The target is an ankyrin from Actinomycetes.

Target sequence: MTNFAADRETLRALADEGNEKALDRLADLADELGDLDELNELLDEGCERAGRFLTRRAVAAGDLRELQRLHDAGAEEAGDELDRLLEPDD

Starting nanobody, numbered sequentially along the chain: DVQLVESGGGVVQPGGSLRLSCVASGYGISDFIMGWYRQAPGKEREKVAHIISSGTTGYADSAKGRFTISRDESKNTVYLQMNSLRPEDTAAYYCRAYLFPSKGWYWGQGTLVTVSS

Backbone model:
Amino acid sequence: MTNFAADRETLRALADEGNEKALDRLADLADELGDLDELNELLDEGCERAGRFLTRRAVAAGDLRELQRLHDAGAEEAGDELDRLLEPDD
Amino acid sequence: DVQLVESGGGVVQPGGSLRLSCVASGYGISDFIMGWYRQAPGKEREKVAHIISSGTTGYADSAKGRFTISRDESKNTVYLQMNSLRPEDTAAYYCRAYLFPSKGWYWGQGTLVTVSS
């Protein structure tokens, strides 16, 4: 029905060649599908947008252990969120 | 049953050093994110340093280069080495921990540090 399936194969091929916009589009699709494995793969390939999606999910879950993992995996926003959560409440 | 007990506070001259200790009980250090916080008279409490379960550390700007957080797993203890102390470092220092199993925050009782001639 949609061109998304053909788009995904094309986007993957472009991403494999280093196309950063293709990585971002793959991350958008993975987030829509809730495909956390794909988001982590894209993060490992250098996709900052995938890291942001994973970080938002970890924050929503209150999952500080996941934020630690994401920061160590290169998701800088996860470190910023962790720092915010470590501030004392007034 | 979780307890955090600080020690090592005292009076020291400007430029001096102190080492604070926080002994945790009930769980091993790998079950905590641990941190040092301080509250000076008339001021809000602020984070000084933290150490996450993997050992990665973070510092407030006011502490960078002068303070070092570390831990000794065999003693279930987290340390704050404070060097080049200044009068503005005068505060009550608190150990604070987040315990993963309970998803709860715990505070120690505090130890007083006074930097004065």

All structures and outcomes here are predicted rather than measured, and real binding may differ.

Q: The starting nanobody is the first template, the design being edited. Its Ser54 in CDR2 grazes target Asp72, while its Gly58 makes no lasting contact. What do S54T and G58S do together?

A: The mutant scores below the template. It cannot be placed reliably on the target, so contacts do not reveal which edit is responsible.

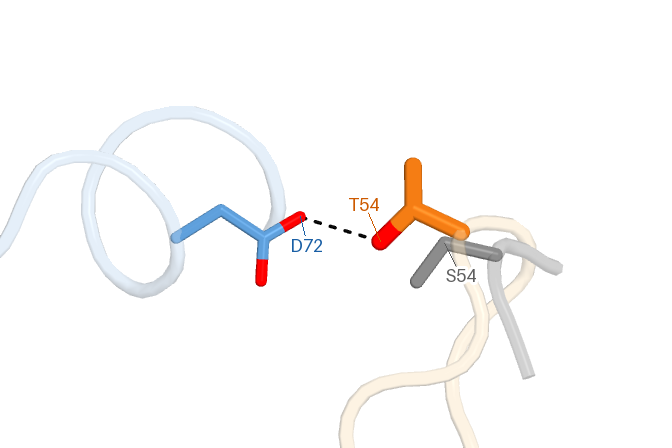
S54T near target Asp72, with the old side chain gray, the new one orange and the target blue. Dashes in these pictures mark polar contacts in a single prediction; some don't hold up in repeat predictions, and the text doesn't count them.

Q: In CDR3, binder Arg96 hydrogen-bonds to the backbone of target Leu86, and binder Phe100 rests against target Leu64 and Arg65. How does R96G with F100I fare?

A: The modelled interaction gets weaker. No clear binding position emerges, perhaps because a hydrogen-bond donor and an aromatic ring disappear together.

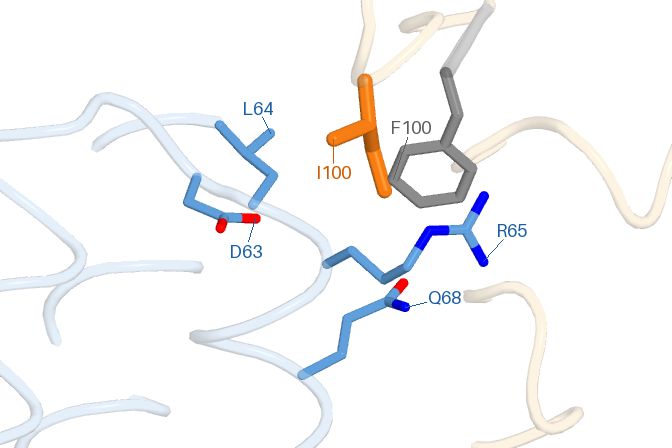
F100I overlaid on the template's pose, near target Leu64 and Arg65.

Q: Binder Ser54 skims target Asp72, and Tyr98 in CDR3 leans on target Leu64. What if S54A and Y98F remove both hydroxyls?

A: This pair is expected to reduce affinity. The mutant's placement is uncertain; either hydroxyl could matter.

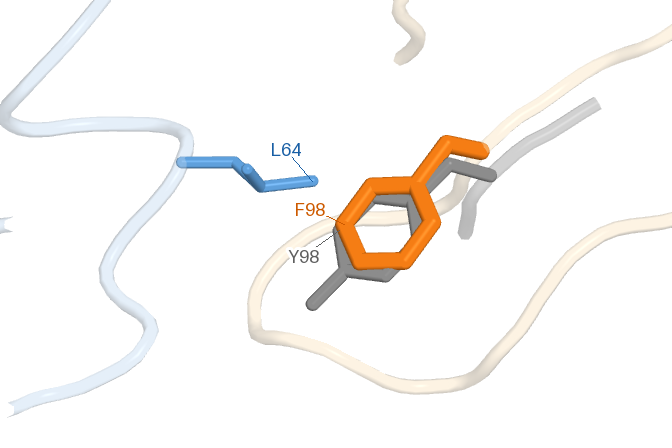
Y98F beside target Leu64.

Q: Binder Phe100 touches target Leu64 and Arg65, while Trp105 in CDR3 covers target Leu64 and Leu86. What follows from F100R with W105T?

A: The mutant is predicted to bind worse, with no dependable arrangement. Exchanging two aromatic side chains for polar ones probably leaves the target's leucines poorly covered.

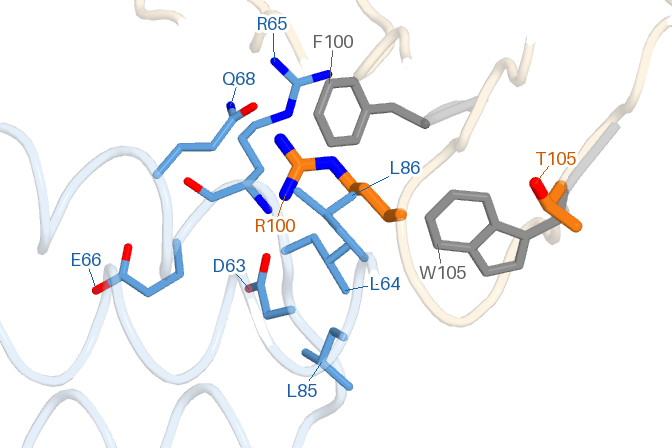
F100R and W105T overlaid on the template's pose, near target Leu64, Arg65 and Leu86.

Q: What about W105F alone, which keeps an aromatic ring where binder Trp105 meets target Leu64 and Leu86?

A: It scores below the template and lacks a reliable placement. Phenylalanine may be too small to span the patch that tryptophan's fused rings cover.

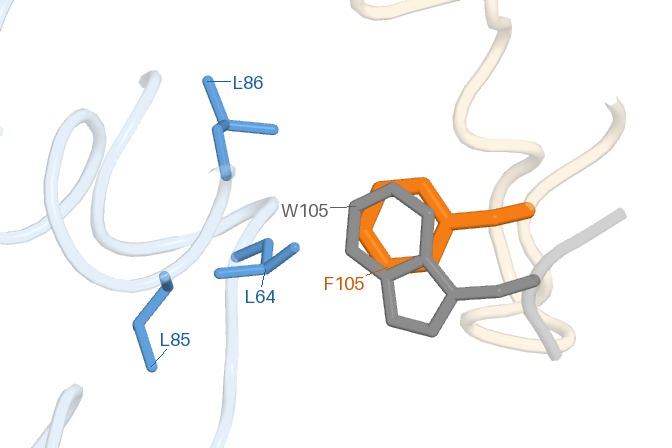
W105F near target Leu64, Leu85 and Leu86.

Q: Binder Tyr98 lies against target Leu64, and Gly104, also in CDR3, has no regular partner. How do Y98H and G104Q affect the design?

A: The modelled interaction gets stronger, and both edits enter the template. Binder His98 still touches target Leu64, while Gln104 makes no lasting contact. Binder Tyr37 now lies against target Leu86, and binder Lys103 meets target Gly62 and hydrogen-bonds to the backbone of target Ala61. The loop may sit differently, though neither edit can be credited alone.

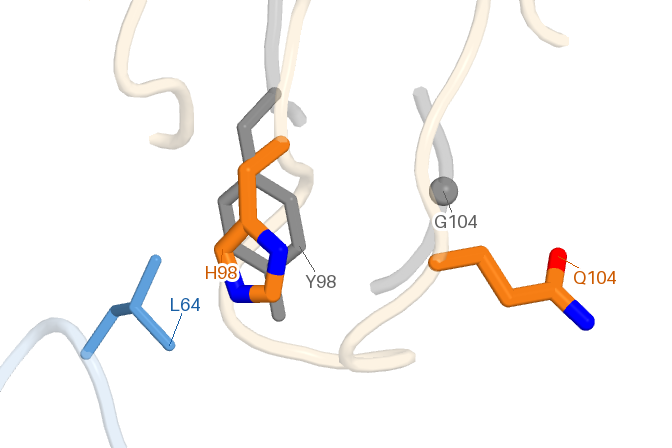
Y98H and G104Q with target Leu64.

Q: Binder Asp31 in CDR1 brushes target Arg65, and His50 in CDR2 presses against target Leu86. What comes of D31Q with H50V?

A: The mutant scores far below the new template, and its position is unresolved. Losing the ring against Leu86, the negative charge near Arg65, or both could be responsible.

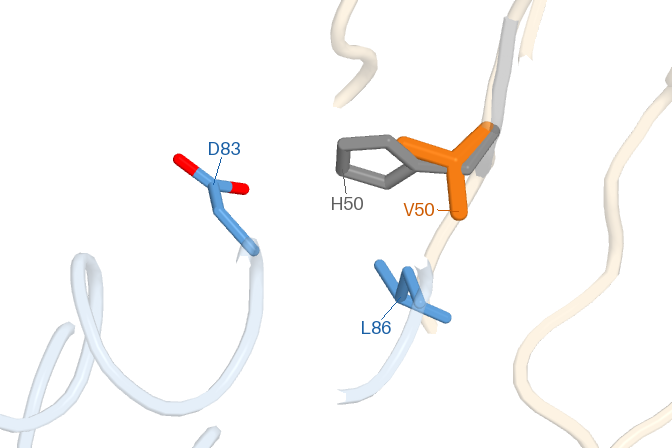
H50V overlaid on the template's pose, near target Asp83 and Leu86.

Q: Binder Ser53 in CDR2 hydrogen-bonds to target Gln68 through both backbone and side chain, and binder Phe100 touches target Leu64, Arg65 and Gln68. What do S53L and F100S do?

A: Together they are expected to reduce affinity. Both new residues touch only target Arg65. Binder Lys47 gains a salt bridge to target Glu87, but binder Ile33 leaves Gln68, and binder Arg96 and Lys103 lose their hydrogen bonds to the target backbone. The losses seem to outweigh the gain.

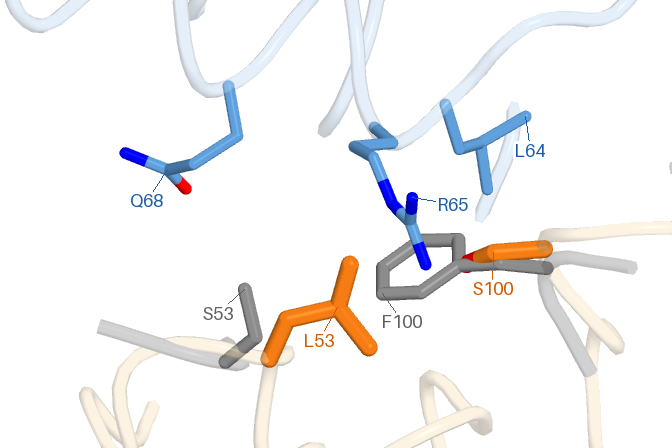
F100S and S53L near target Leu64, Arg65 and Gln68.

Q: Binder Arg96 hydrogen-bonds to the backbone of target Leu86. How does R96N, which substitutes another donor, compare?

A: It is predicted to bind far worse, and no trustworthy complex emerges. Asparagine is probably too short to reach that backbone, and it also lacks arginine's charge.

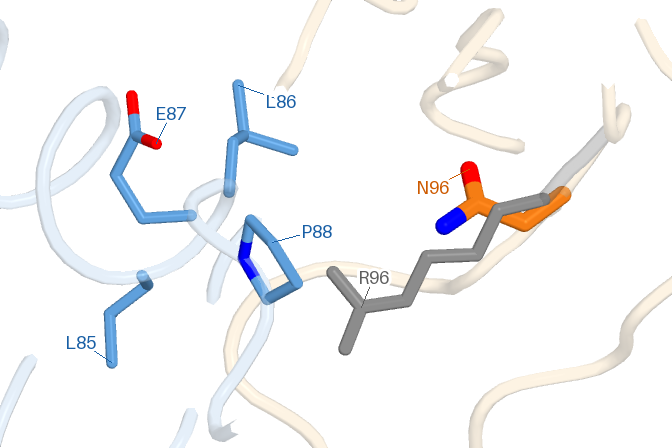
R96N overlaid on the template's pose, near target Leu86, Glu87 and Pro88.

Q: Binder Ile33 in CDR1 sits against target Leu64 and Gln68, and binder Ser54 just reaches target Asp72. What happens with I33T and S54A?

A: The modelled interaction gets much weaker, leaving the placement in doubt. A smaller, polar threonine may suit Leu64 poorly, but the alanine could contribute too.

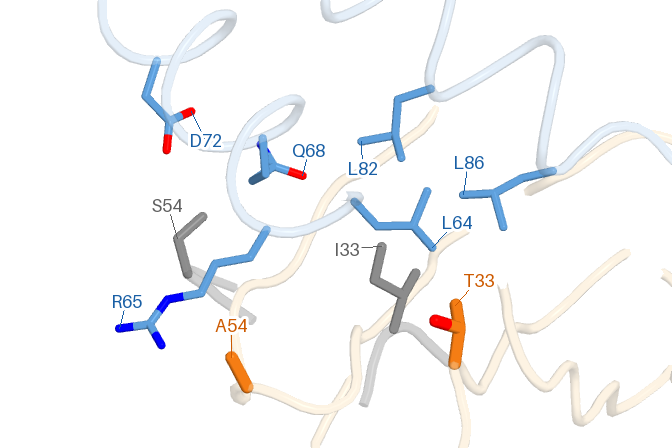
I33T and S54A near target Leu64, Gln68 and Asp72.

Q: Binder His98 contacts target Leu64. What if H98I puts an aliphatic side chain there?

A: This mutant scores far below the template and cannot be positioned with confidence. Although isoleucine matches leucine in hydrophobicity, its branched shape may fit badly where a flat ring sat.

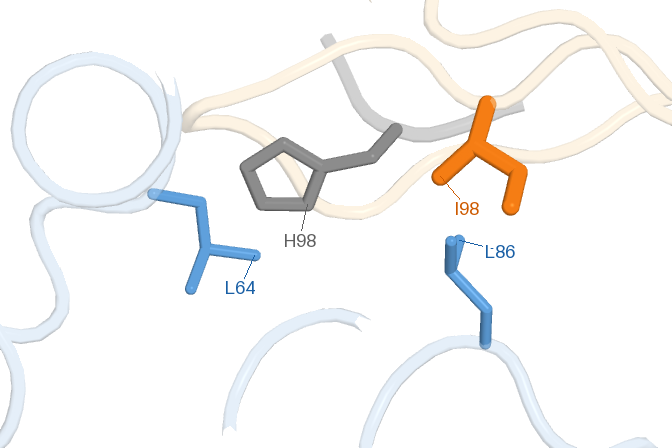
H98I near target Leu64 and Leu86.

Q: In the current template, binder Trp105 contacts target Leu64, Leu85 and Leu86. How does W105F fare in this setting?

A: The edit is expected to reduce affinity sharply. The arrangement is again uncertain, supporting the idea that this leucine patch needs the broader ring system.

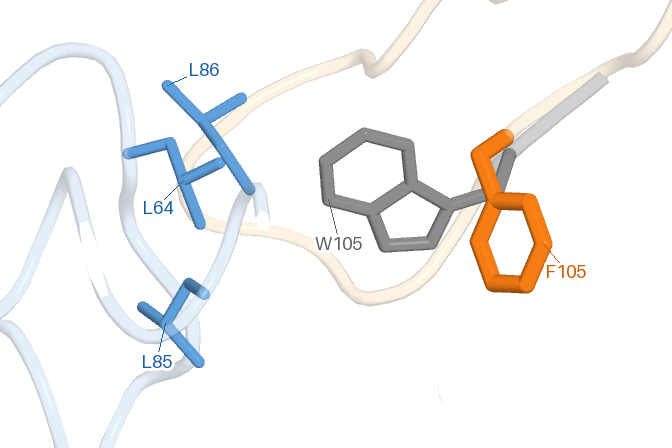
W105F overlaid on the template's pose, near target Leu64, Leu85 and Leu86.

Q: Binder Ser54 makes glancing contact with target Asp72. What does S54R do by adding a positive charge?

A: The mutant is predicted to bind worse. Arg54 does form a salt bridge with Asp72, but binder Lys103 loses contact with target Gly62. The bridge may not repay the cost of restraining a long side chain and stripping away its water.

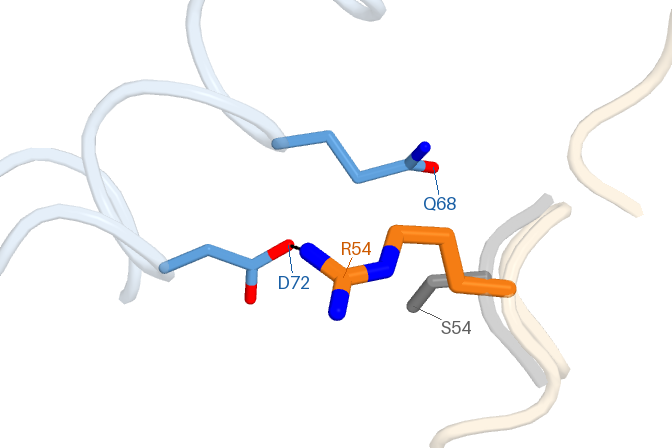
S54R near target Gln68 and Asp72.

Q: What if H98F exchanges the binder's histidine, next to target Leu64, for a nonpolar ring?

A: The modelled interaction weakens. Phe98 still meets Leu64, but binder Lys103 parts from target Gly62. A ring seems better tolerated than isoleucine, while histidine's smaller size or polarity may help position the loop.

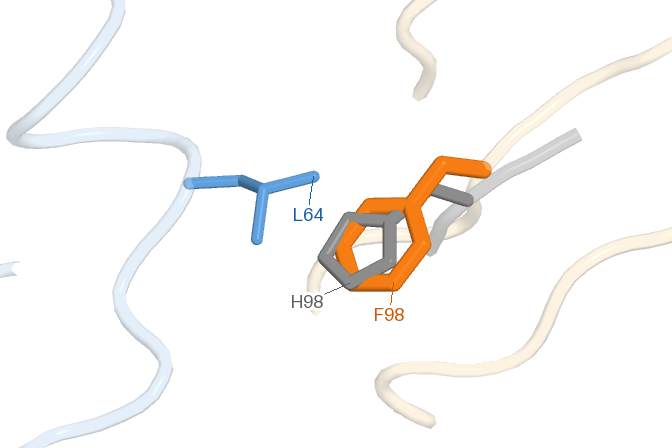
H98F beside target Leu64.

Q: Binder Ile52 in CDR2 rests against target Gln68. How does I52T compare?

A: It scores far above the template and replaces it. Thr52 keeps the Gln68 contact, and binder Ser54 and Thr56 now hydrogen-bond to target Asp72. Binder Ile33 trades target Gln68 for Leu82, and binder Lys103 leaves target Gly62, so that contact appears dispensable. The smaller, more polar threonine probably lets CDR2 settle closer to the target helix.

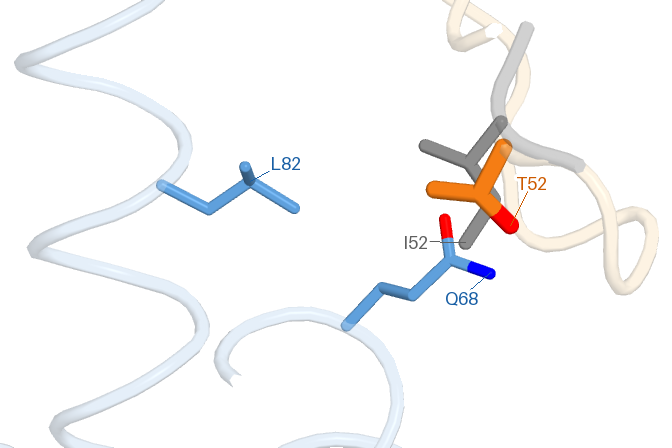
I52T near target Gln68 and Leu82.

Q: Binder Ser54 now hydrogen-bonds to target Asp72. What does S54T do here?

A: The mutant scores about level with the template, which keeps its serine. Thr54 also bonds to Asp72, suggesting that either hydroxyl serves and the extra methyl adds little.

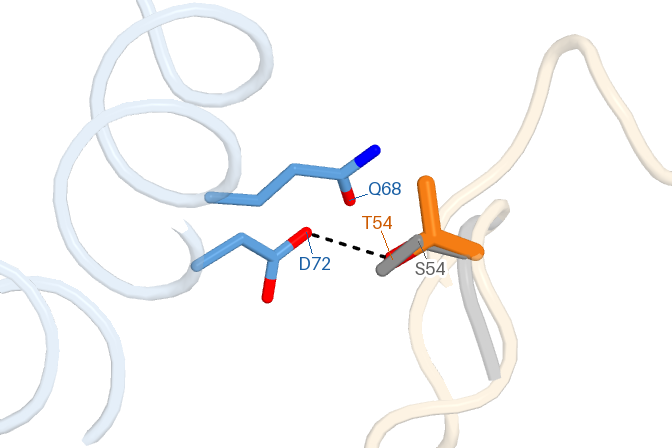
S54T near target Gln68 and Asp72.

The best design carries I52T, Y98H and G104Q. It scores far above the starting nanobody, and its interface is predicted with moderate confidence.

Final sequence: DVQLVESGGGVVQPGGSLRLSCVASGYGISDFIMGWYRQAPGKEREKVAHITSSGTTGYADSAKGRFTISRDESKNTVYLQMNSLRPEDTAAYYCRAHLFPSKQWYWGQGTLVTVSS

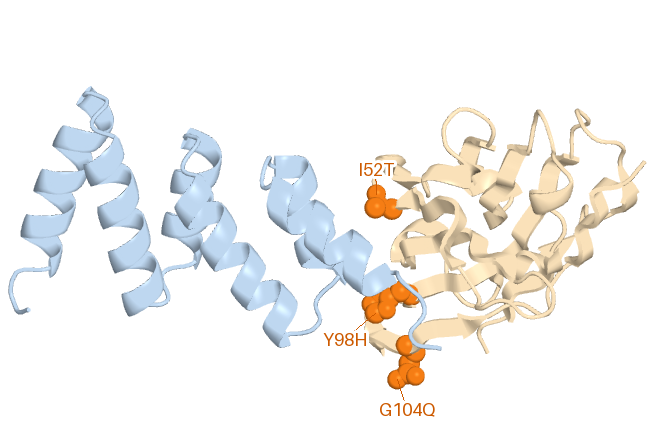
The final complex, with the target pale blue, the binder pale orange and the side chains from I52T, Y98H and G104Q as orange spheres.

The predictions favor a binder that covers the target's leucine patch and surrounds it with polar contacts. Binder Trp105 supplies a broad aromatic face over target Leu64 and Leu86, binder Ile33 adds hydrophobic contact extending to target Leu82, and binder His50 and His98 supply compact rings. Binder Phe100 meets target Arg65, although edits at 33, 50 and 100 are tested only in pairs.

Around that patch, the models favor a long donor, Arg96, reaching the backbone of target Leu86. In CDR2 they favor small hydroxyl-bearing side chains: Thr52 and Ser53 at target Gln68, and serine or threonine at 54, with Thr56, at target Asp72. Binder Tyr37, Lys47, Lys103 and Trp107, never edited, add contacts with target Leu86, Asp83, Ala61 and Pro88 respectively.

The predictions argue against shrinking binder Trp105 or Arg96, putting isoleucine or phenylalanine at 98, or placing arginine at 54 merely to gain a salt bridge.